The target was a type II toxin-antitoxin system RelE/ParE family toxin from Campylobacterales.

Target sequence: MYRLEIADYAKSIIAKQNPKNQRLLQSKLDDLEQGNFSGDKALKGRHKGKFRKRAGDFRIIYLKSEEVLLVCVIHIGHRKDIYKD

Starting antibody Fv, with heavy (HC) and light (LC) chains each numbered sequentially: VH: DVQLQESGPSLVKPSQTLSLTCSVTGDSISSKYWSWIRKFPGNRLEYMGYVFLEPGTNYNPSLKSRISITRDTSKNQYYLDLNSVTTEDTATYYCANLNRNYWGQGTLVTVSA VL: DIVLTQSPATLSVTPGNSVSLSCRASQSVDNDLHWYQQKSHESPRLLIKYAKTLESGIPSRFSGSGSGTDFTLSINSVETEDFGMYFCQQADGDPITFGGGTKLEIK

Structure prediction before any mutation:
């Protein structure tokens, strides 16, 4: 079981969603806490070291450390906007 | 070993506010959603609502004008307030987290004059 | 609200036999349908999540099938500890709703 840390901005995105999207996002975050990374994509380029989990139209961007069993969710956003700098 | 424990009065008079506490041990209530569910006489279950992130709550529309679910992360507790109760609110009340499959033992609350 | 209709209301079975319990939704809930067991004076116990996925620690004699509107919980070779109430629950629509339950009792 991983310890899950969620950045404040990501929390604010979840809080603004309708209830079904909140439950979907919570379910995907629960997958991360349980170590289920199946189907997630390792990002490349300037985002190297980050991972992406799909949640419907949303993308959850996270870092993970298997050594200390930690997942840090650093961003949640729509697929169109998630990679902008 | 996560445990949820409901506490509060077992008897409430009509028109009063039913107030319950859920104490959570073995896990933090931060960043998860926490629910209240009730079971009426006759085995009908009703999902009442949840609290998640501040200020994120979601309530069953049938209860929206009467229900409040709040939390205190420093005590690792969350709460149910149900206003203006009637005898139809007599039920066993459960605190729960459905995503994690956590359930309290349930507490029977009787609404009677 | 999405109505979940469970049938039969009561099912009598001799231990060792197999049974199927039905849950029908008033509109599609995709696979967001879950099955619980509840015995007298106990909290609900999750058996099957997302229509077909067996919860950890639940005996393999339990299985789920279906999608959309028609769902089935199957119990292969019922054991005496399986008697009690069974509820389906959906979380595709708001509010979350439960079915009316099926009572499984000894024949």
């Amino acid at each position: 079981m991983y310890r899950l840390e969620i950045a404040d901005y990501a929390k604010s995105i979840i809080a603004k969603q309708n209830p079904k999207n909140q439950r979907l996002l919570q379910s995907k975050l629960d997958d991360l806490e349980q170590g289920n990374f199946s189907g997630d994509k390792a990002l490349k380029g300037r985002h190297k070291g980050k991972f992406r989990k799909r949640a419907g139209d949303f993308r959850i961007i996270y870092l993970k450390s298997e050594e200390v069993l930690l997942v840090c969710v650093i961003h949640i956003g729509h697929r169109k906007d998630i990679y902008k700098d | 070993d996560v445990q949820l424990q409901e506490s509060g009065p077992s008897l409430v008079k009509p028109s009063q506010t039913l107030s319950l506490t859920c104490s959570v041990t073995g896990d933090s209530i931060s960043s998860k959603y926490w629910s209240w569910i009730r079971k009426f006489p006759g085995n009908r279950l009703e999902y009442m609502g949840y609290v998640f992130l501040e200020p994120g709550t979601n309530y069953n529309p049938s209860l929206k004008s009467r229900i409040s679910i709040t939390r205190d992360t420093s005590k690792n507790q969350y709460y149910l307030d149900l206003n203006s109760v009637t005898t139809e609110d007599t039920a066993t009340y459960y605190c729960a987290n459905l995503n994690r499959n956590y359930w309290g033992q349930g507490t029977l609350v009787t609404v009677s004059a | 609200d999405i109505v979940l209709t469970q049938s039969p209301a009561t099912l009598s079975v001799t231990p060792g036999n197999s049974v199927s319990l039905s849950c029908r939704a008033s509109q599609s809930v995709d696979n967001d349908l879950h099955w619980y067991q509840q015995k007298s004076h106990e909290s609900p116990r999750l058996l099957i999540k997302y229509a077909k996925t067996l919860e950890s620690g639940i005996p393999s004699r339990f299985s789920g099938s279906g999608s959309g509107t028609d769902f089935t919980l199957s119990i292969n070779s019922v054991e005496t500890e399986d008697f009690g109430m069974y509820f389906c629950q959906q979380a595709d629509g708001d509010p979350i709703t439960f079915g009316g339950g099926t009572k499984l009792e000894i024949k």

All structures and binding outcomes here are predictions drawn from modeled interfaces, not measurements.

Round 1 made the change HC F52Y in CDR-H2, where phenylalanine lay against target I14 and Q26. It was predicted to stabilize the complex greatly and became the baseline. Tyrosine kept both contacts, reached target Q22 and hydrogen-bonded to Q26, while HC Y50 gained packing on target P19 and HC N99 a bond to the target R23 backbone. A ring with a polar tip probably suits this mix of hydrocarbon and amide groups.

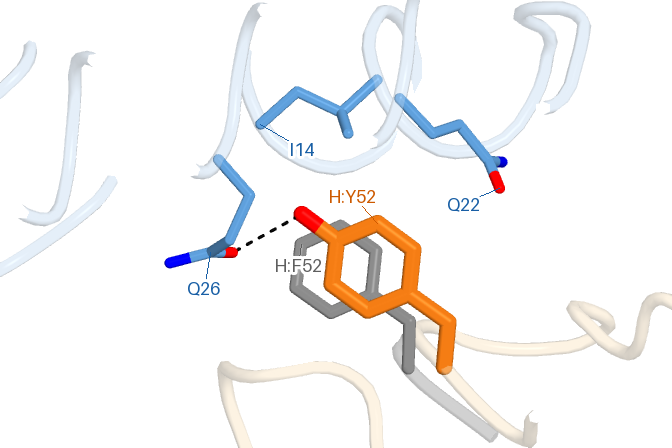
HC F52Y beside target I14, Q22 and Q26, with the old side chain gray, the new one orange and target residues blue. These views use one predicted model apiece and draw its polar contacts as dashes; the text goes by what most predictions agree on, which may be fewer bonds.

Round 2 combined HC Y52G with LC D94Y in CDR-L3, where aspartate touched target P19 and formed a salt bridge with R23. The pair was predicted to be severely damaging. No reliable pose emerged, so losing the ring and losing the charge were both plausible causes.

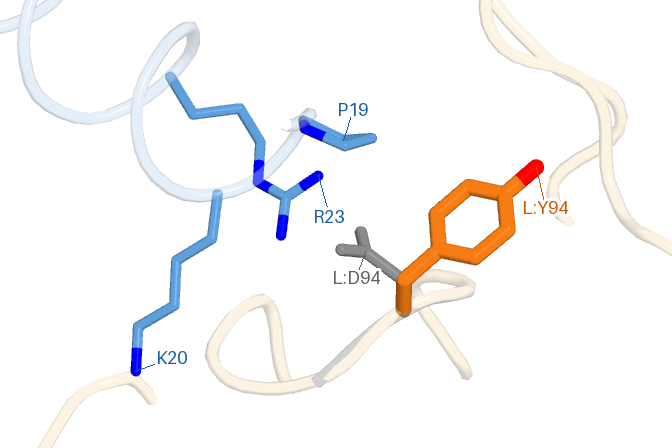
LC D94Y laid onto the earlier pose, with target P19, K20 and R23.

Round 3 tested HC S31D/Y50P/N99S/R100H. HC S31 grazed target Q26, HC Y50 contacted target P19 and Q22, HC N99 bonded to the target R23 backbone, and HC R100 bridged to target D30 and E33. The predicted effect was deleterious. The aspartate paired with target K11, and serine and histidine both bonded to target D30, but proline made no lasting contact. These gains apparently could not replace the tyrosine and the arginine's salt bridges.

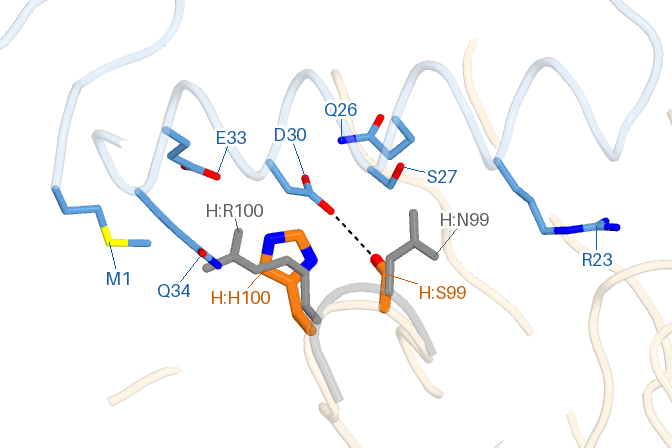
HC R100H/N99S with target R23, Q26, S27, D30, E33 and Q34.

Round 4 brought together HC Y33M/Y52L/N58Y and LC E55L. HC Y33 rested on target R23 and Q26, HC Y52 on target I14, Q22 and Q26, and HC N58 on target P19; LC E55 had no regular partner. The set was predicted to be neutral and was not kept. Methionine covered target Q22 and R23, HC L52 retained only Q22, and HC Y58 stayed on P19. A new bond from the HC S31 backbone to target Q26 may have helped offset the lost tyrosine bond.

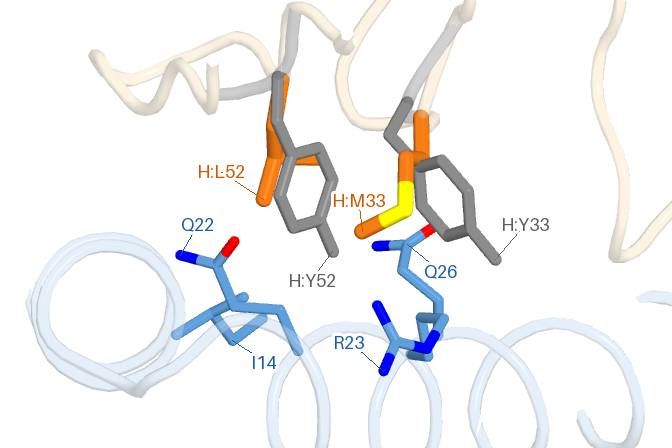
HC Y52L/Y33M with target I14, Q22, R23 and Q26.

Round 5 paired HC Y33I with LC I96L, at two positions that packed against target R23, the tyrosine also meeting Q26. Predicted to be highly advantageous, both changes entered the baseline. HC I33 spanned target Q22, R23 and Q26, while LC L96 only brushed R23. A compact branched residue may fit the hydrocarbon stems of these side chains better, although neither change was tested alone.

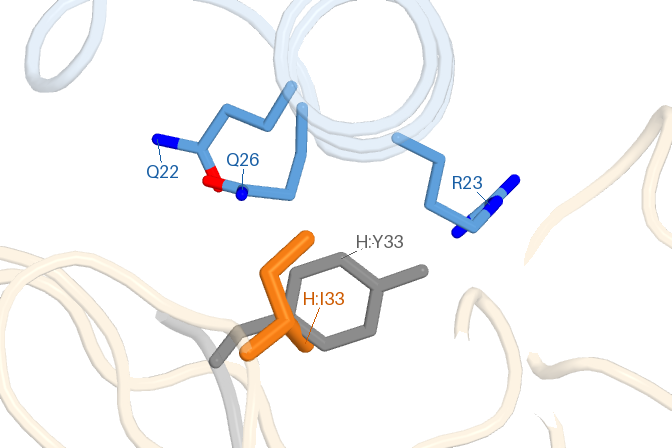
HC Y33I with target Q22, R23 and Q26.

Round 6 introduced HC R100P in CDR-H3, replacing salt bridges to target D30 and E33 and packing on D30 and Q34. This was predicted to destabilize the complex. Proline held no contact and the pose shifted, with HC Y50 moving from target P19 and Q22 to R23. The arginine likely anchored the antibody on this acidic patch.

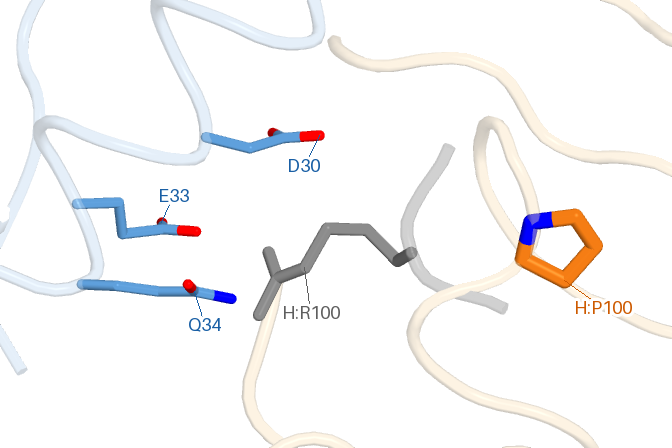
HC R100P with target D30, E33 and Q34.

Round 7 reversed a charge with HC E54R, where glutamate just reached target A15. The change was predicted to be tolerated, with no gain, and the baseline stood. Arginine made the same faint contact, suggesting that charge mattered little here.

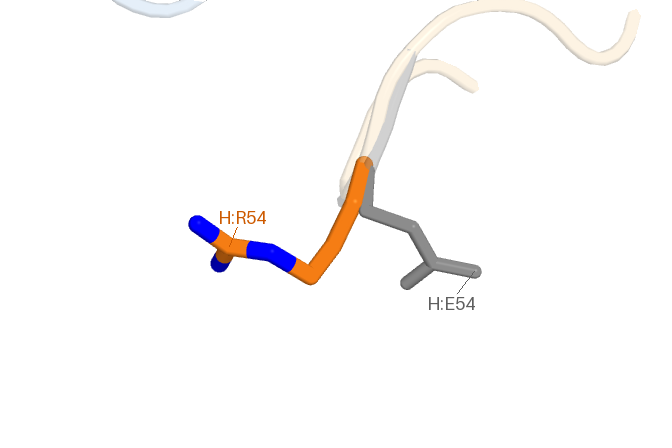
Close-up of HC E54R, with no target residue near enough to be drawn.

In round 8, HC N58F replaced an asparagine lying on target P19. The prediction was neutral, and asparagine stayed. Phenylalanine also lay on P19 but found no further partner, so its extra bulk seemed to add little.

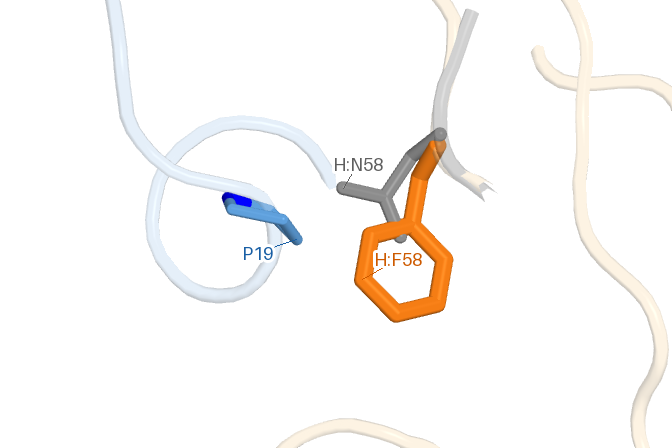
HC N58F with target P19.

Round 9 tried HC G56N, at a glycine with no consistent target contact. Predicted stability was essentially unchanged, and the change was set aside. Asparagine bonded to target Q22 and the A15 backbone, and HC L53 gained packing on A15. The new bonds may only have repaid the cost of displacing water.

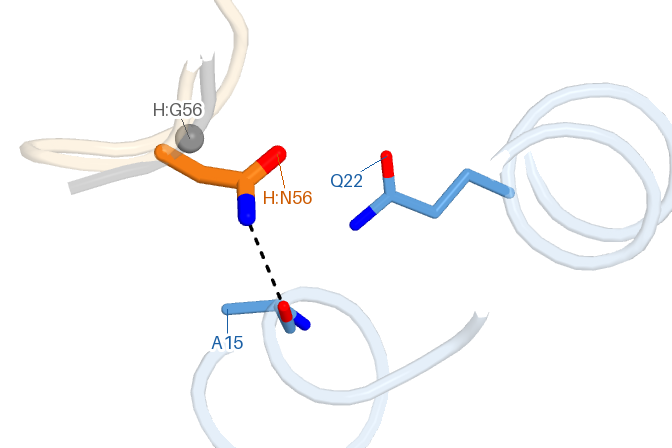
HC G56N with target A15 and Q22.

Round 10 made HC K32H/R100Y. The lysine formed a salt bridge with target E33, and the arginine with both D30 and E33. A strongly deleterious effect was predicted. Histidine bonded to target D30, tyrosine bonded to E33 and packed on M1, D30 and Q34, and HC N99 traded the target R23 backbone for D30. Neutral hydrogen bonds were probably poor substitutes for positive charges facing two carboxylates.

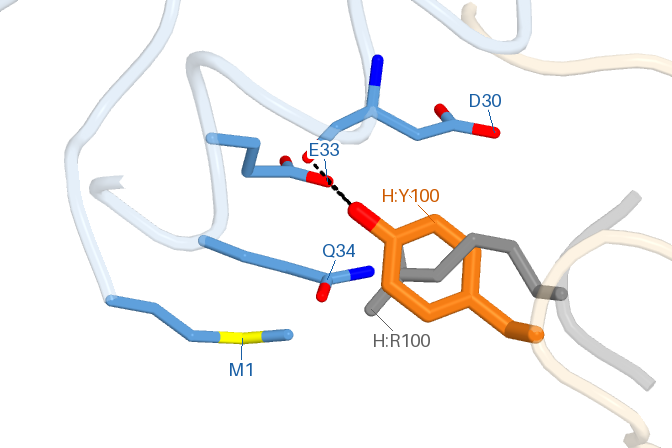
HC R100Y with target M1, D30, E33 and Q34.

Round 11 joined HC Y52F, at the tyrosine bonded to target Q26, with LC L96H, at the leucine skimming target R23. Together they were predicted to destabilize the complex sharply. Phenylalanine kept the packing without the bond, and histidine barely reached R23, whose salt bridge moved from LC D94 to LC D32. The missing hydroxyl was a likely cause given round 1, but histidine may have contributed.

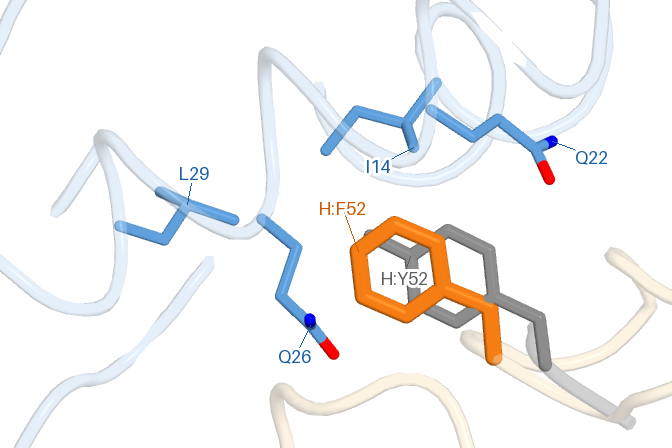
HC Y52F with target I14, Q22, Q26 and L29.

Round 12 tested HC S31N/L53I/E54L/G56N. The serine lightly touched target I6, K11 and Q26, the leucine packed on K11 and I14, the glutamate grazed A15, and the glycine had no partner. The set was predicted to be beneficial and became the baseline. HC N31 packed on target I6 and bonded through its backbone to Q26, while HC I53 kept the leucine's contacts. HC L54 and N56 both met target A15, the latter also bonding to Q22. Fuller coverage of this largely nonpolar patch may explain the gain, which could not be assigned to one change; HC G56N alone had been neutral.

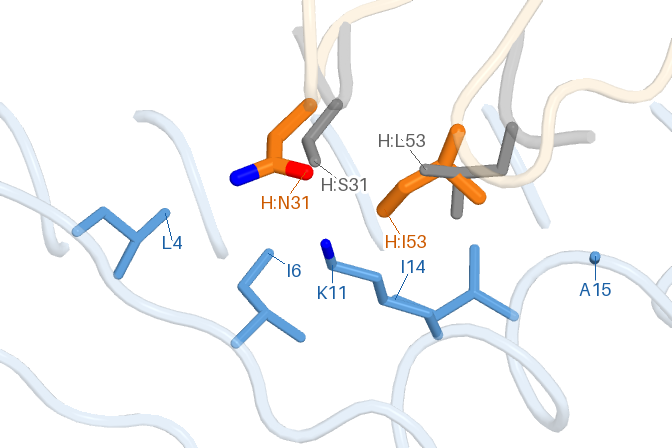
HC L53I/S31N with target L4, I6, K11, I14 and A15.

Round 13 combined HC I33L with LC D32S/D94L/L96A. HC I33 packed on target R23 and Q26, and LC D94 engaged target P19 and R23; LC D32 and L96 brushed target K20 and R23, respectively. The combination was predicted to be damaging. HC L33 barely reached target Q26, LC L94 barely reached target P19, and the serine and alanine held no contacts. Stripping packing and a countercharge from R23 was the likely cost.

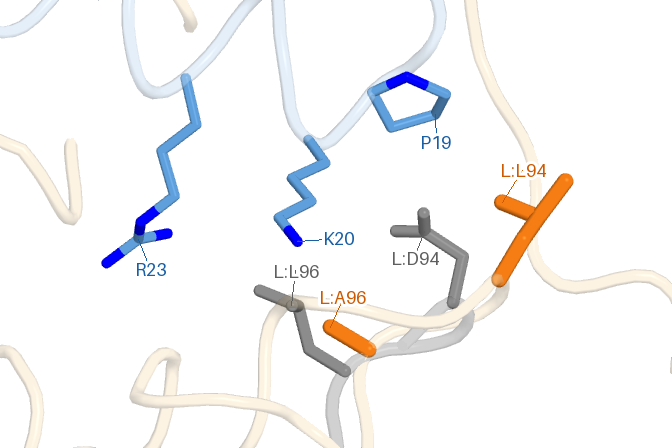
LC D94L/L96A with target P19, K20 and R23.

Round 14 made HC N99R/R100P. The asparagine bonded to the target R23 backbone and packed on Q26, and the arginine paired with target D30 and E33. The complex was predicted to be greatly destabilized. HC R99 only grazed target S27 and D30, proline had no partner, and a new bond from LC Y50 to target S27 did not compensate. The charge apparently needed precise placement, since an arginine one position earlier formed no salt bridge.

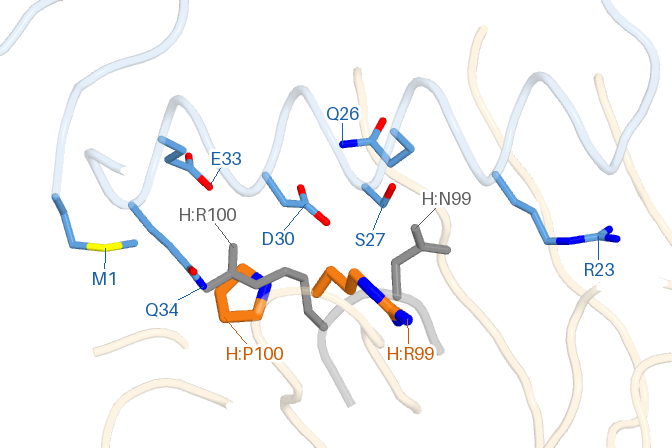
HC N99R/R100P with target R23, Q26, S27, D30 and E33.

Round 15 tried HC N56Y/R100F with LC D92E/D94I. HC N56 contacted target A15 and Q22, while HC R100, LC D92 and LC D94 formed salt bridges with target D30/E33, K20 and R23, respectively. This was predicted to be highly deleterious. The pose shifted: tyrosine packed on target A15 and K16, and glutamate held K20, but phenylalanine lost contact and isoleucine merely skimmed target P19. Removing charge pairs from both chains probably did most of the harm.

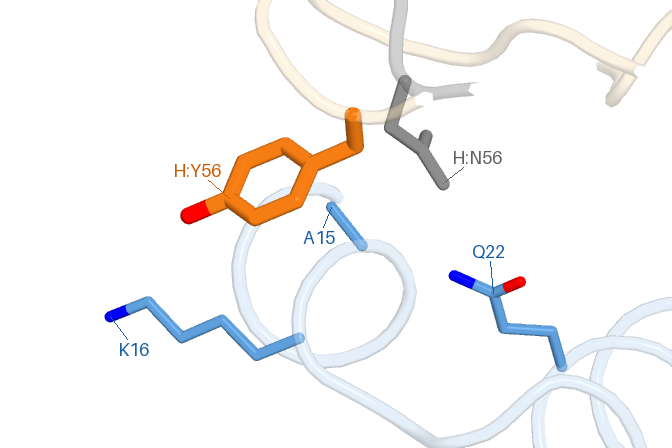
HC N56Y with target A15, K16 and Q22.

Round 16 paired HC N56V, at the asparagine touching target A15 and Q22, with LC A91G, at an alanine whose backbone bonded to target R23. Both together were predicted to be tolerated without benefit, leaving the baseline in place. Valine kept the A15 contact, and glycine preserved the backbone bond, which needs no side chain. The lost bond to Q22 appeared dispensable, in line with round 9.

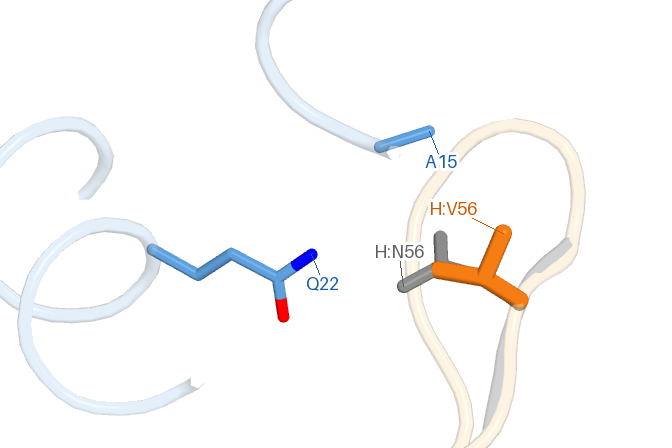
HC N56V with target A15 and Q22.

Round 17 made LC D92E, lengthening the acid paired with target K20. Its predicted effect was neutral, and it was not adopted. Glutamate kept the salt bridge and added some packing, suggesting that the flexible lysine could accommodate either length.

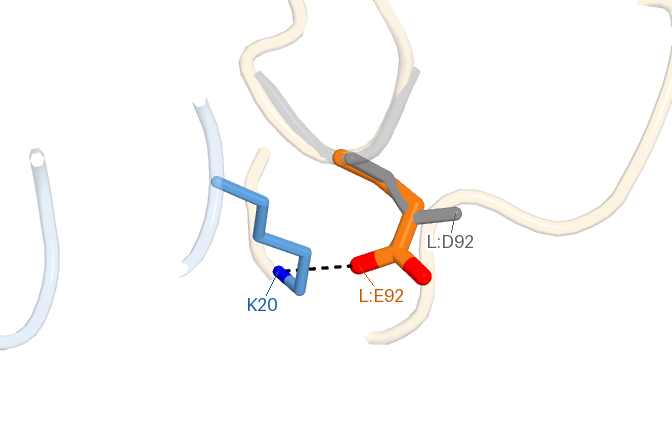
LC D92E with target K20.

The best design was the round 12 baseline, carrying HC S31N/Y33I/F52Y/L53I/E54L/G56N and LC I96L. It had a confidently modeled interface and was predicted to form a far more stable complex than the start.

Final sequence: VH: DVQLQESGPSLVKPSQTLSLTCSVTGDSISNKIWSWIRKFPGNRLEYMGYVYILPNTNYNPSLKSRISITRDTSKNQYYLDLNSVTTEDTATYYCANLNRNYWGQGTLVTVSA VL: DIVLTQSPATLSVTPGNSVSLSCRASQSVDNDLHWYQQKSHESPRLLIKYAKTLESGIPSRFSGSGSGTDFTLSINSVETEDFGMYFCQQADGDPLTFGGGTKLEIK

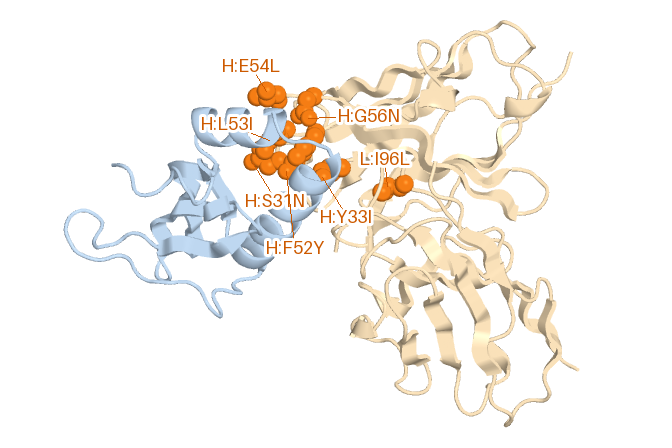
The whole final complex, with the target pale blue, the binder pale orange and side chains that differ from the start as orange spheres.

For this target, the predictions favor close packing on the helical face around Q22, R23 and Q26, flanked by complementary charges. Tyrosine at HC 52 has the clearest support, combining packing with a bond to target Q26. The preferred design sets isoleucine at HC 33 against target R23 and Q26, and aliphatic residues at HC 53 and 54 against target K11, I14 and A15, though these were introduced in combinations. It also retains HC Y50 on target P19 and Q22, and HC N99 on the target R23 backbone.

Target D30 and E33 favor positive partners, above all HC R100, with HC K32 alongside. Target K20 and R23 favor acids, either aspartate or glutamate at LC 92 and aspartate at LC 94. HC 54, 56 and 58 appear permissive. The predictions argue against trading salt bridges for aromatic or hydrophobic bulk: every variant that replaced HC R100 or LC D94 fared worse, although only HC R100P was tested alone.